# A helical minibinder against protocadherin gamma-A7

A phenylalanine, set among charged and aliphatic side chains on a strand, marks the site examined here on a cadherin domain of human protocadherin gamma-A7. The binder is a helical protein of 89 residues. All structures and binding effects below are computed, not observed.

Target sequence: SLPQYQVTVPENVPVGTRLLTVHAIDLDEGVNGEVTYSFRKITPKLPKMFHLNSLTGEISTLEGLDYEETAFYEMEVQAQDGPGSLTKAKVLITVLDVNDNAPEV

Starting binder: SNYYEFDAEEYIEYLAEMVKSLREIAEKTDDEKIVKEAAEYIKEMAEEIMKKLKEEGEENIEKYEKKAKKYLKMAEEIVEEFLERKRNQ

Predicted starting complex, target first:
């Protein structure tokens, strides 16, 4: 099984909002130097909505979220420790429907 | 290097983990849209796996297709159980 991050995010967050940060230490691997983060190829729907910083593991939005359009995202992130090992984690993002404006008459 | 290798077993394992995640999501939420979209993701993955098996000339294609279809059926059953519970309160 894979380590898993799960985050719920309101649809009205601004573009560029930081959602979470994946850390190699959270993936139960030793860290010997520079760690490089990337999305894995087996996550086919991933990447137009989210940016992954290859140096920090930070995931942020690239486009505005719209609950009505898509309420669930799944992605897999890998961390490569240069001379060391490759580790993986699953990231699940659920979009919270924001209805702060009651129906108007 | 600049090669990655298609590994049918790895893809099937990932699909199985997604079915497990769908079950957990369905138990925690009343949001039908989230459950259906998670299941749709699983369907798209199962279809992609079956397509990749053919493209890569996988020797055990029947074995892996059977597993992918099994997990897809499980996902469909999870959604149906969720919807039935919702109708019955």
């Amino acid at each position: 099984s894979l380590p898993q991050y799960q985050v719920t995010v309101p649809e009205n967050v601004p573009v560029g909002t930081r959602l979470l940060t994946v850390h190699a230490i959270d993936l139960d691997e030793g860290v010997n130097g520079e760690v490089t983060y990337s999305f894995r190829k087996i996550t086919p729907k991933l990447p137009k909505m989210f940016h992954l910083n290859s140096l920090t593991g930070e995931i942020s939005t690239l486009e505005g979220l719209d609950y009505e359009e898509t309420a669930f995202y799944e992605m897999e992130v890998q961390a490569q420790d240069g001379p060391g090992s490759l580790t993986k984690a699953k990231v699940l993002i659920t979009v919270l429907d924001v209805n702060d404006n009651a129906p108007e008459v | 290097s600049n090669y990655y290798e298609f590994d049918a077993e790895e893809y099937i394992e990932y699909l199985a983990e997604m079915v497990k995640s769908l079950r957990e999501i369905a138990e925690k939420t009343d949001d039908e849209k989230i459950v259906k979209e998670a299941a749709e993701y699983i369907k798209e993955m199962a279809e992609e796996i079956m397509k990749k098996l053919k493209e890569e000339g996988e020797e055990n294609i029947e074995k892996y297709e059977k597993k992918a279809k099994k997990y897809l059926k499980m996902a469909e059953e999870i959604v149906e159980e969720f919807l039935e519970r919702k109708r019955n309160q």

That phenylalanine, target F72, lies against binder M18 and I25 of helix 1 and A38 and Y41 of helix 2. Elsewhere, binder E10 and E44 pair with basic target residues. Each variant makes replacements in the reference, the best binder so far, beginning with the starting design.

## The surface around target F72

In simulations of the complex, the variant carrying M18Q and E37M is predicted to bind far less favorably than the reference. Binder M18 rests on target F72, E74 and K90, while binder E37 hydrogen-bonds to the target backbone at A71 and F72. Glutamine is more polar than methionine, and methionine is a poor hydrogen-bond partner, so either replacement could be responsible. The variant cannot be placed reliably.

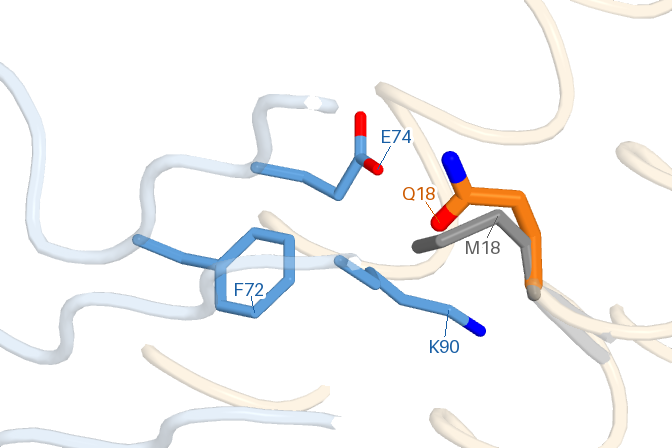
M18Q is overlaid on the earlier pose, with the old side chain gray, the new one orange, and target F72, E74 and K90 blue. Throughout, dashed lines are the polar contacts of just the one model drawn; the discussion ignores those that don't recur across predictions.

After K33F, the binder is expected to bind much more loosely. Binder K33, in helix 2, lies along target Y67, E68 and A71 and hydrogen-bonds to the E68 backbone. A phenyl ring can neither donate that bond nor complement the nearby negative charge, which may explain why no dependable pose emerges.

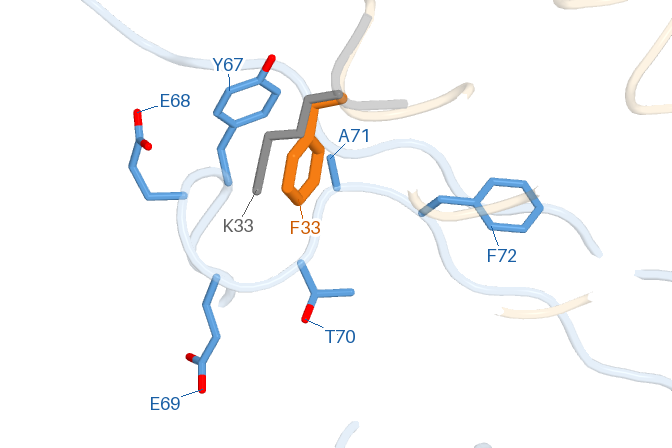
K33F is overlaid on the earlier pose beside target residues Y67 through F72.

Combining Y4D and A38V gives a predicted loss of affinity. In the reference, binder loop residue Y4 only grazes target K41, whereas binder A38 sits against target F72. Branched valine may crowd the ring, but the variant's pose is uncertain and neither replacement is isolated.

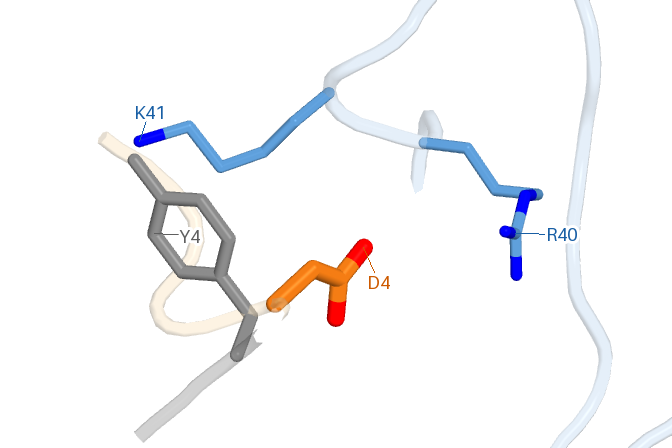
Y4D is overlaid on the earlier pose near target R40 and K41.

Assuming the binder acquires A38L alone, the complex is expected to be far less stable. No reliable pose remains to show how leucine meets target F72. The likely explanation is steric: a space that suits a methyl group need not accept a larger hydrophobic side chain.

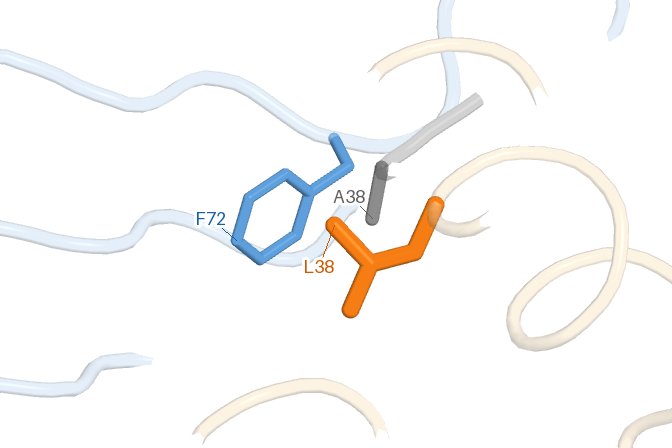
A38L is shown against target F72.

Relative to the reference, Y41N greatly strengthens the predicted association. Binder Y41 contacts target P44, F72 and E74, hydrogen-bonding to the last, while asparagine merely brushes F72. Binder I34 now reaches target F72, and binder Y14 leaves target L2 and E74. These contacts do not readily explain the gain, though removing a bulky ring may let helix 2 settle better. This variant becomes the reference.

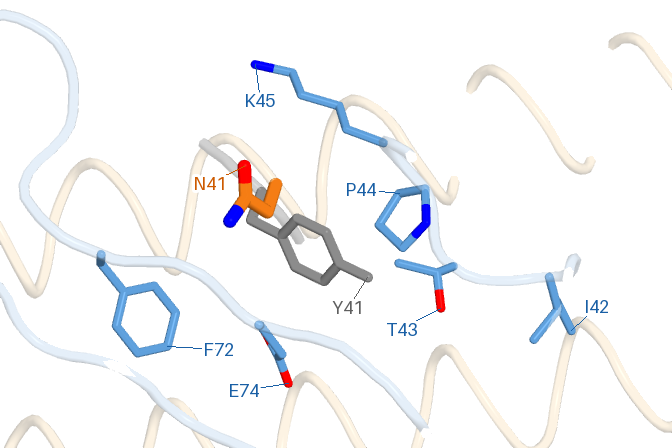
Y41N is shown among target residues including P44, F72 and E74.

The computed effect of M18F with N41S is a large reduction in binding. In the reference, binder M18 lies on target E74 and binder N41 skims target F72; the variant has no well-defined pose. A rigid ring may fit poorly at 18, or serine may be too short at 41.

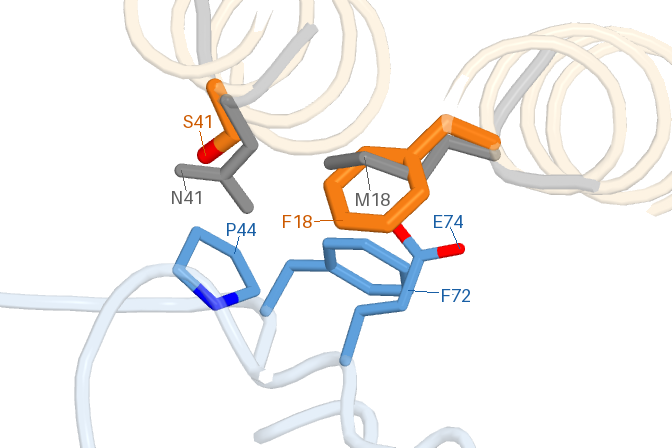
M18F and N41S are overlaid on the earlier pose with target P44, F72 and E74.

In simulations, the variant with S21T and E37S is predicted to bind far more favorably than the reference. In helix 1, T21 keeps the serine's hydrogen bonds to target E74 and K90 and its contact with L92, and adds packing against F72 and E74. In helix 2, S37 keeps the bond to the target A71 backbone, leaves T70, and touches F72 instead of bonding to its backbone.

The pose also shifts: binder Y4 meets target R40, binder E10 and Y11 engage target K41, and binder Y11 and Y14 leave target I42. An added methyl at 21 and a shorter side chain at 37 plausibly improve the fit, but the credit belongs to the pair. Both join Y41N in the reference.

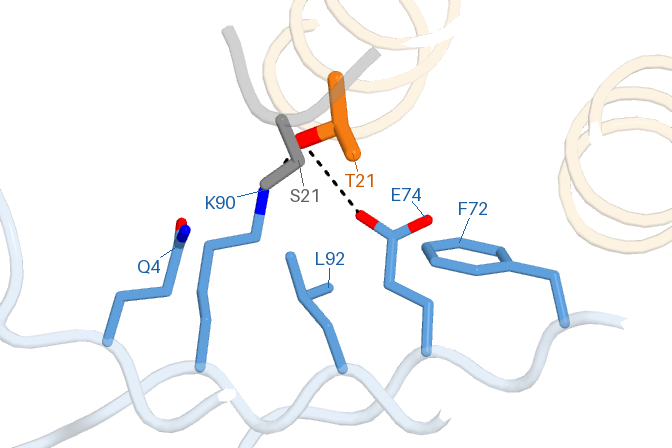
S21T is shown with target Q4, F72, E74, K90 and L92.

## Polar contacts at target K45, E74 and K90

After E44F, the binder is predicted to bind more loosely. Binder E44, in helix 2, forms a salt bridge with target K45, whereas phenylalanine scarcely reaches target T43. A new bridge between binder E10 and target K88 apparently does not make up for the lost charge pair.

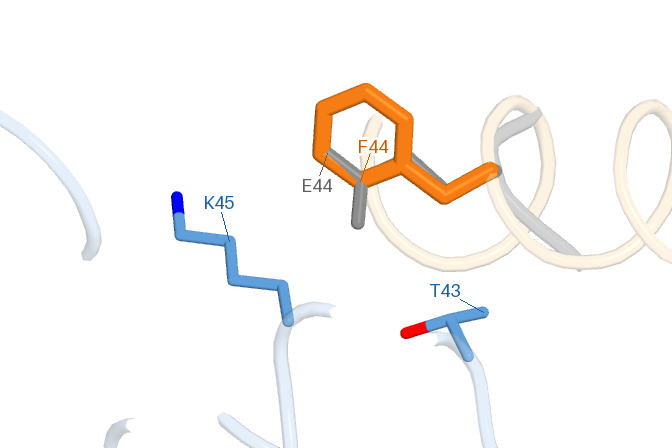
E44F is shown beside target T43 and K45.

Variant T21Y brings a predicted loss of affinity. Tyrosine still contacts target F72 and L92 but lacks the hydrogen bonds to E74 and K90, and binder I34 parts from target F72. The position seems to need a hydroxyl held close to the helix.

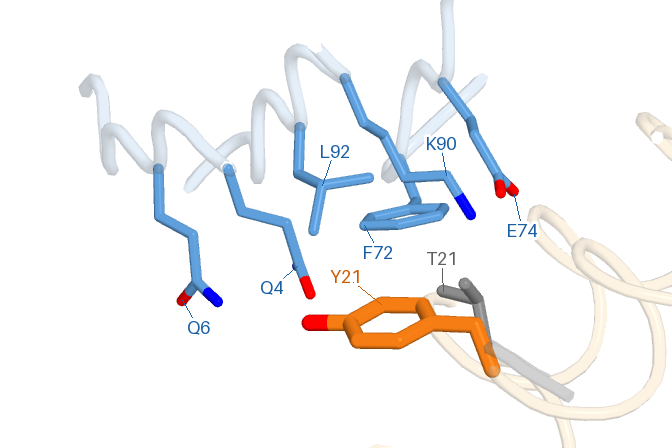
T21Y is shown among target residues including F72, E74, K90 and L92.

## The binder's N-terminal loop and the periphery

Assuming the binder acquires N2D, the complex is expected to be about as stable as before. Neither side chain at this loop position contacts the target consistently, so the added charge has no evident partner. The reference is kept.

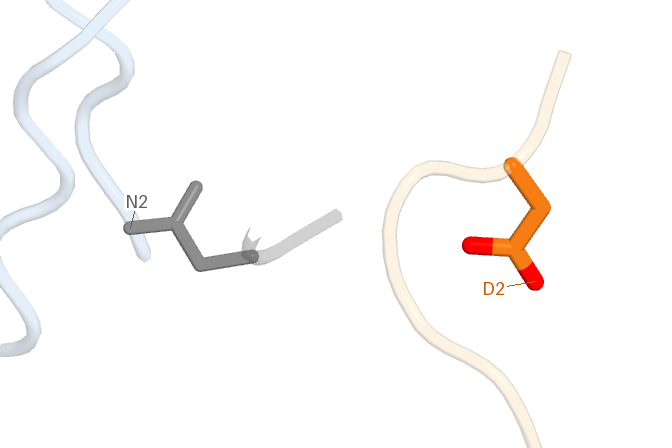
N2D is shown with the old binder overlaid on the new pose and no target residue nearby.

Relative to the reference, Y3T leaves the modelled association essentially unaltered and is not carried forward. Loop position 3 makes no lasting target contact with either residue. Neighboring binder Y4 stops packing against target R40 at no apparent cost.

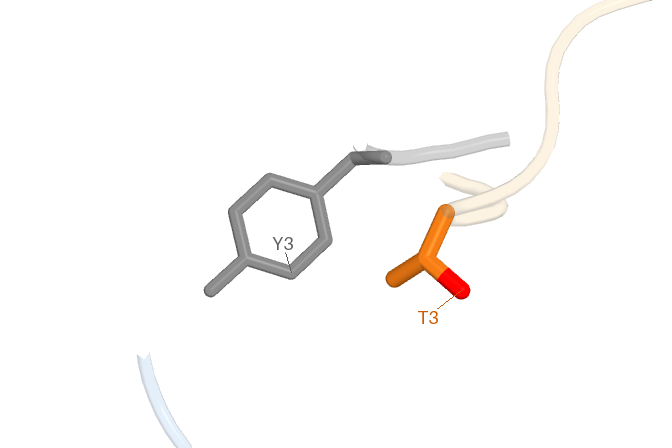
Y3T is shown with the old binder overlaid on the new pose, away from target residues.

The predicted effect of E44D with M74E is roughly neutral, and the reference stands. Aspartate preserves the salt bridge to target K45 and touches T43, suggesting that charge matters more than length here. Binder position 74, in helix 3, stays off the interface, and binder Y4 again loses its packing with target R40.

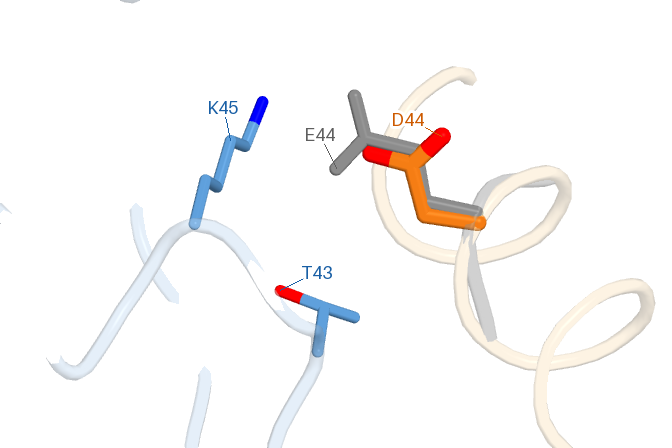
E44D is shown beside target T43 and K45.

In simulations, the Y3S variant is predicted to bind about as favorably as the reference, which is retained. Like threonine, serine finds no steady partner, and the packing of binder Y4 against target R40 lapses. The ring at position 3 appears dispensable.

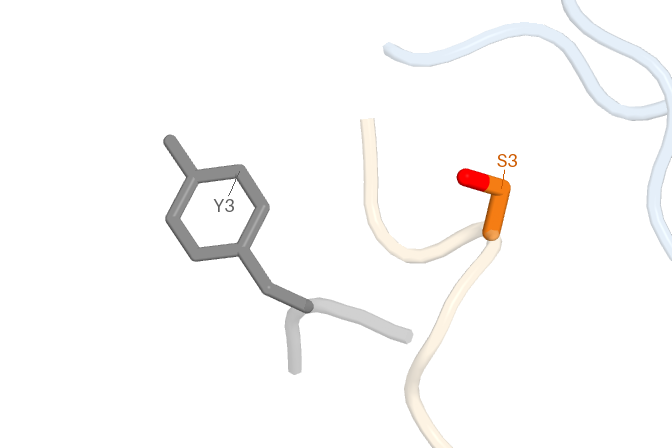
Y3S is shown with the old binder overlaid on the new pose and no target residue in range.

## From the central patch to target R40 and K41

After M18V and I34M, the binder is expected to bind much more loosely. Binder residue 18 still touches target E74, and residue 34, in helix 2, still touches target F72 and T94. Binder N41, however, loses the hydrogen bond it makes to the target F72 backbone in the reference, while binder Y14 gains one to the target E76 backbone. Altered side-chain shape at either position may disturb the seating of the helices.

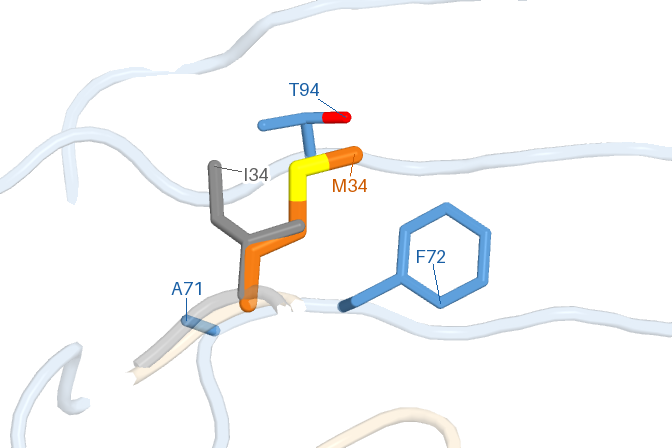
I34M is shown with target A71, F72 and T94.

Variant Y4N gives approximate parity in predicted affinity and is not adopted. Tyrosine lies against target R40 and bonds to its backbone, whereas asparagine makes only glancing contact. Binder T21 also loses its bond to target E74, so neither interaction seems essential.

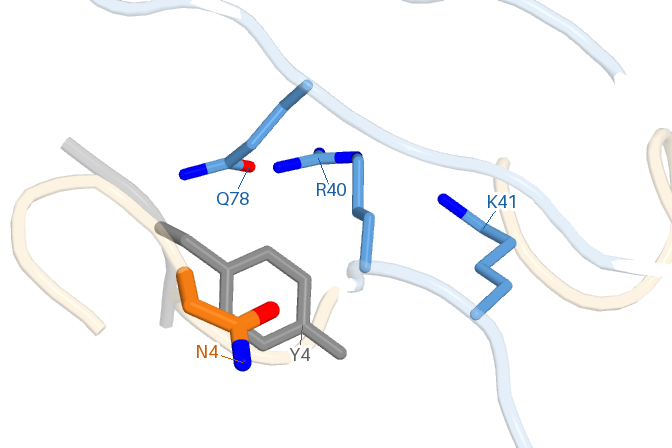
Y4N is shown near target R40, K41 and Q78.

Assuming the binder acquires Y3F and N41H, the complex is expected to be less stable. Position 3 remains unengaged. Histidine keeps the bond to the target F72 backbone and adds contact with Y73, but binder Y4, E10 and Y11 lose interactions at target R40 and K41 as binder Y14 meets target I42. The larger residue at 41 may tilt the binder, although it is not tested alone.

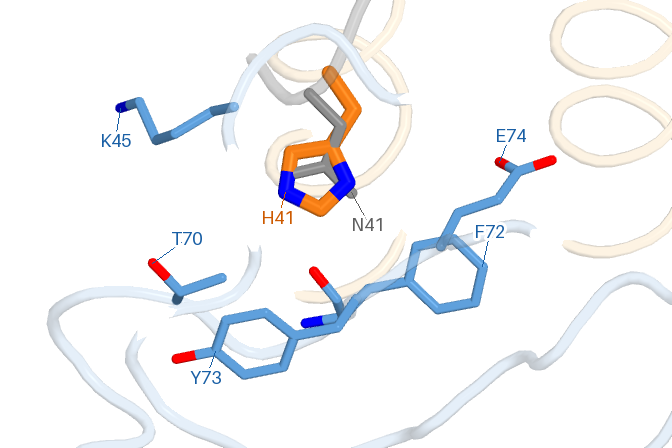
N41H is shown among target residues including F72, Y73 and E74.

Relative to the reference, Y4N with A38L greatly weakens the predicted association. Binder residue 4 disengages from target R40. Leucine touches target F72 as alanine does, but binder T21 loses its packing against target F72 and L92. Since Y4N alone is about neutral, crowding by leucine is the probable cause.

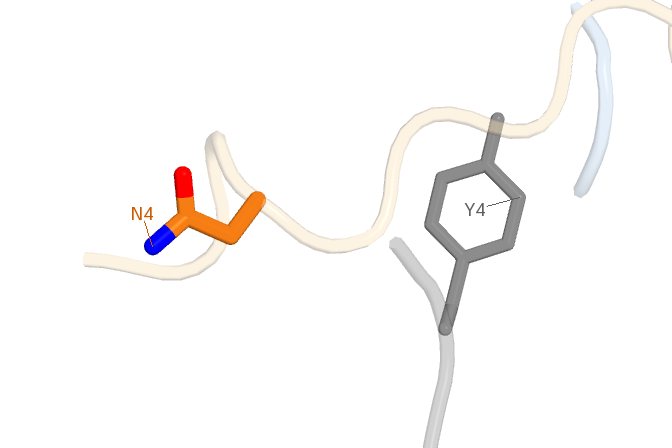
Y4N is shown with the old binder overlaid on the new pose and no target residue close by.

The computed effect of N2E with E10Y is a large reduction in binding. Loop position 2 still has no steady partner. In helix 1, E10 forms salt bridges with target R40 and K41, whereas tyrosine only rests against K41. Binder Y4 and Y14 also lose packing with target R40 and E76, respectively. The missing charge at 10 is the likelier cause, though the pairing leaves this unproven.

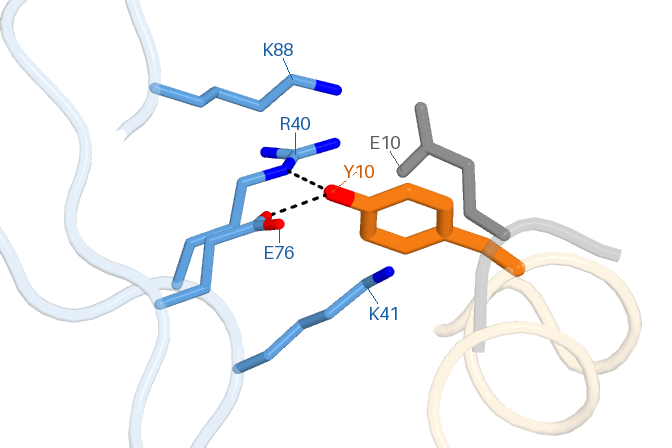
E10Y is shown with target R40, K41, E76 and K88.

## The whole interface

The best design carries S21T, E37S and Y41N and is predicted to bind far better than the start, with a confidently modelled interface.

Final binder: SNYYEFDAEEYIEYLAEMVKTLREIAEKTDDEKIVKSAAENIKEMAEEIMKKLKEEGEENIEKYEKKAKKYLKMAEEIVEEFLERKRNQ

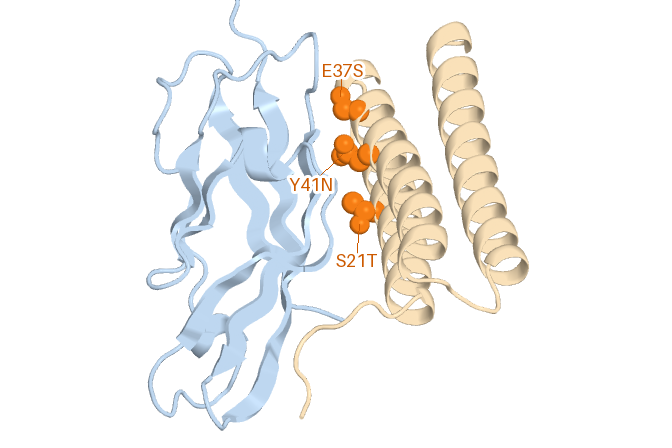
The final complex shows the target in pale blue, the binder in pale orange, and the side chains of S21T, E37S and Y41N as orange spheres.

The predictions favor a binder that surrounds target F72 without crowding it. Binder I25 and I34 supply aliphatic packing, A38 stays small, and compact polar residues complete the fit: threonine at 21 for target E74 and K90, serine at 37 and asparagine at 41 for the target backbone at A71 and F72. Methionine at 18 is worth keeping, although it is only ever replaced alongside another residue.

Around this center, the predictions favor complementary charges: an acid at binder position 10 for target R40 and K41, an acid at 44 for target K45, and lysine at 33 near target E68. Binder positions 2 to 4 tolerate each single replacement tried. The predictions disfavor bulky side chains at 21, 38 and 41, and aromatic rings in place of the charged contacts.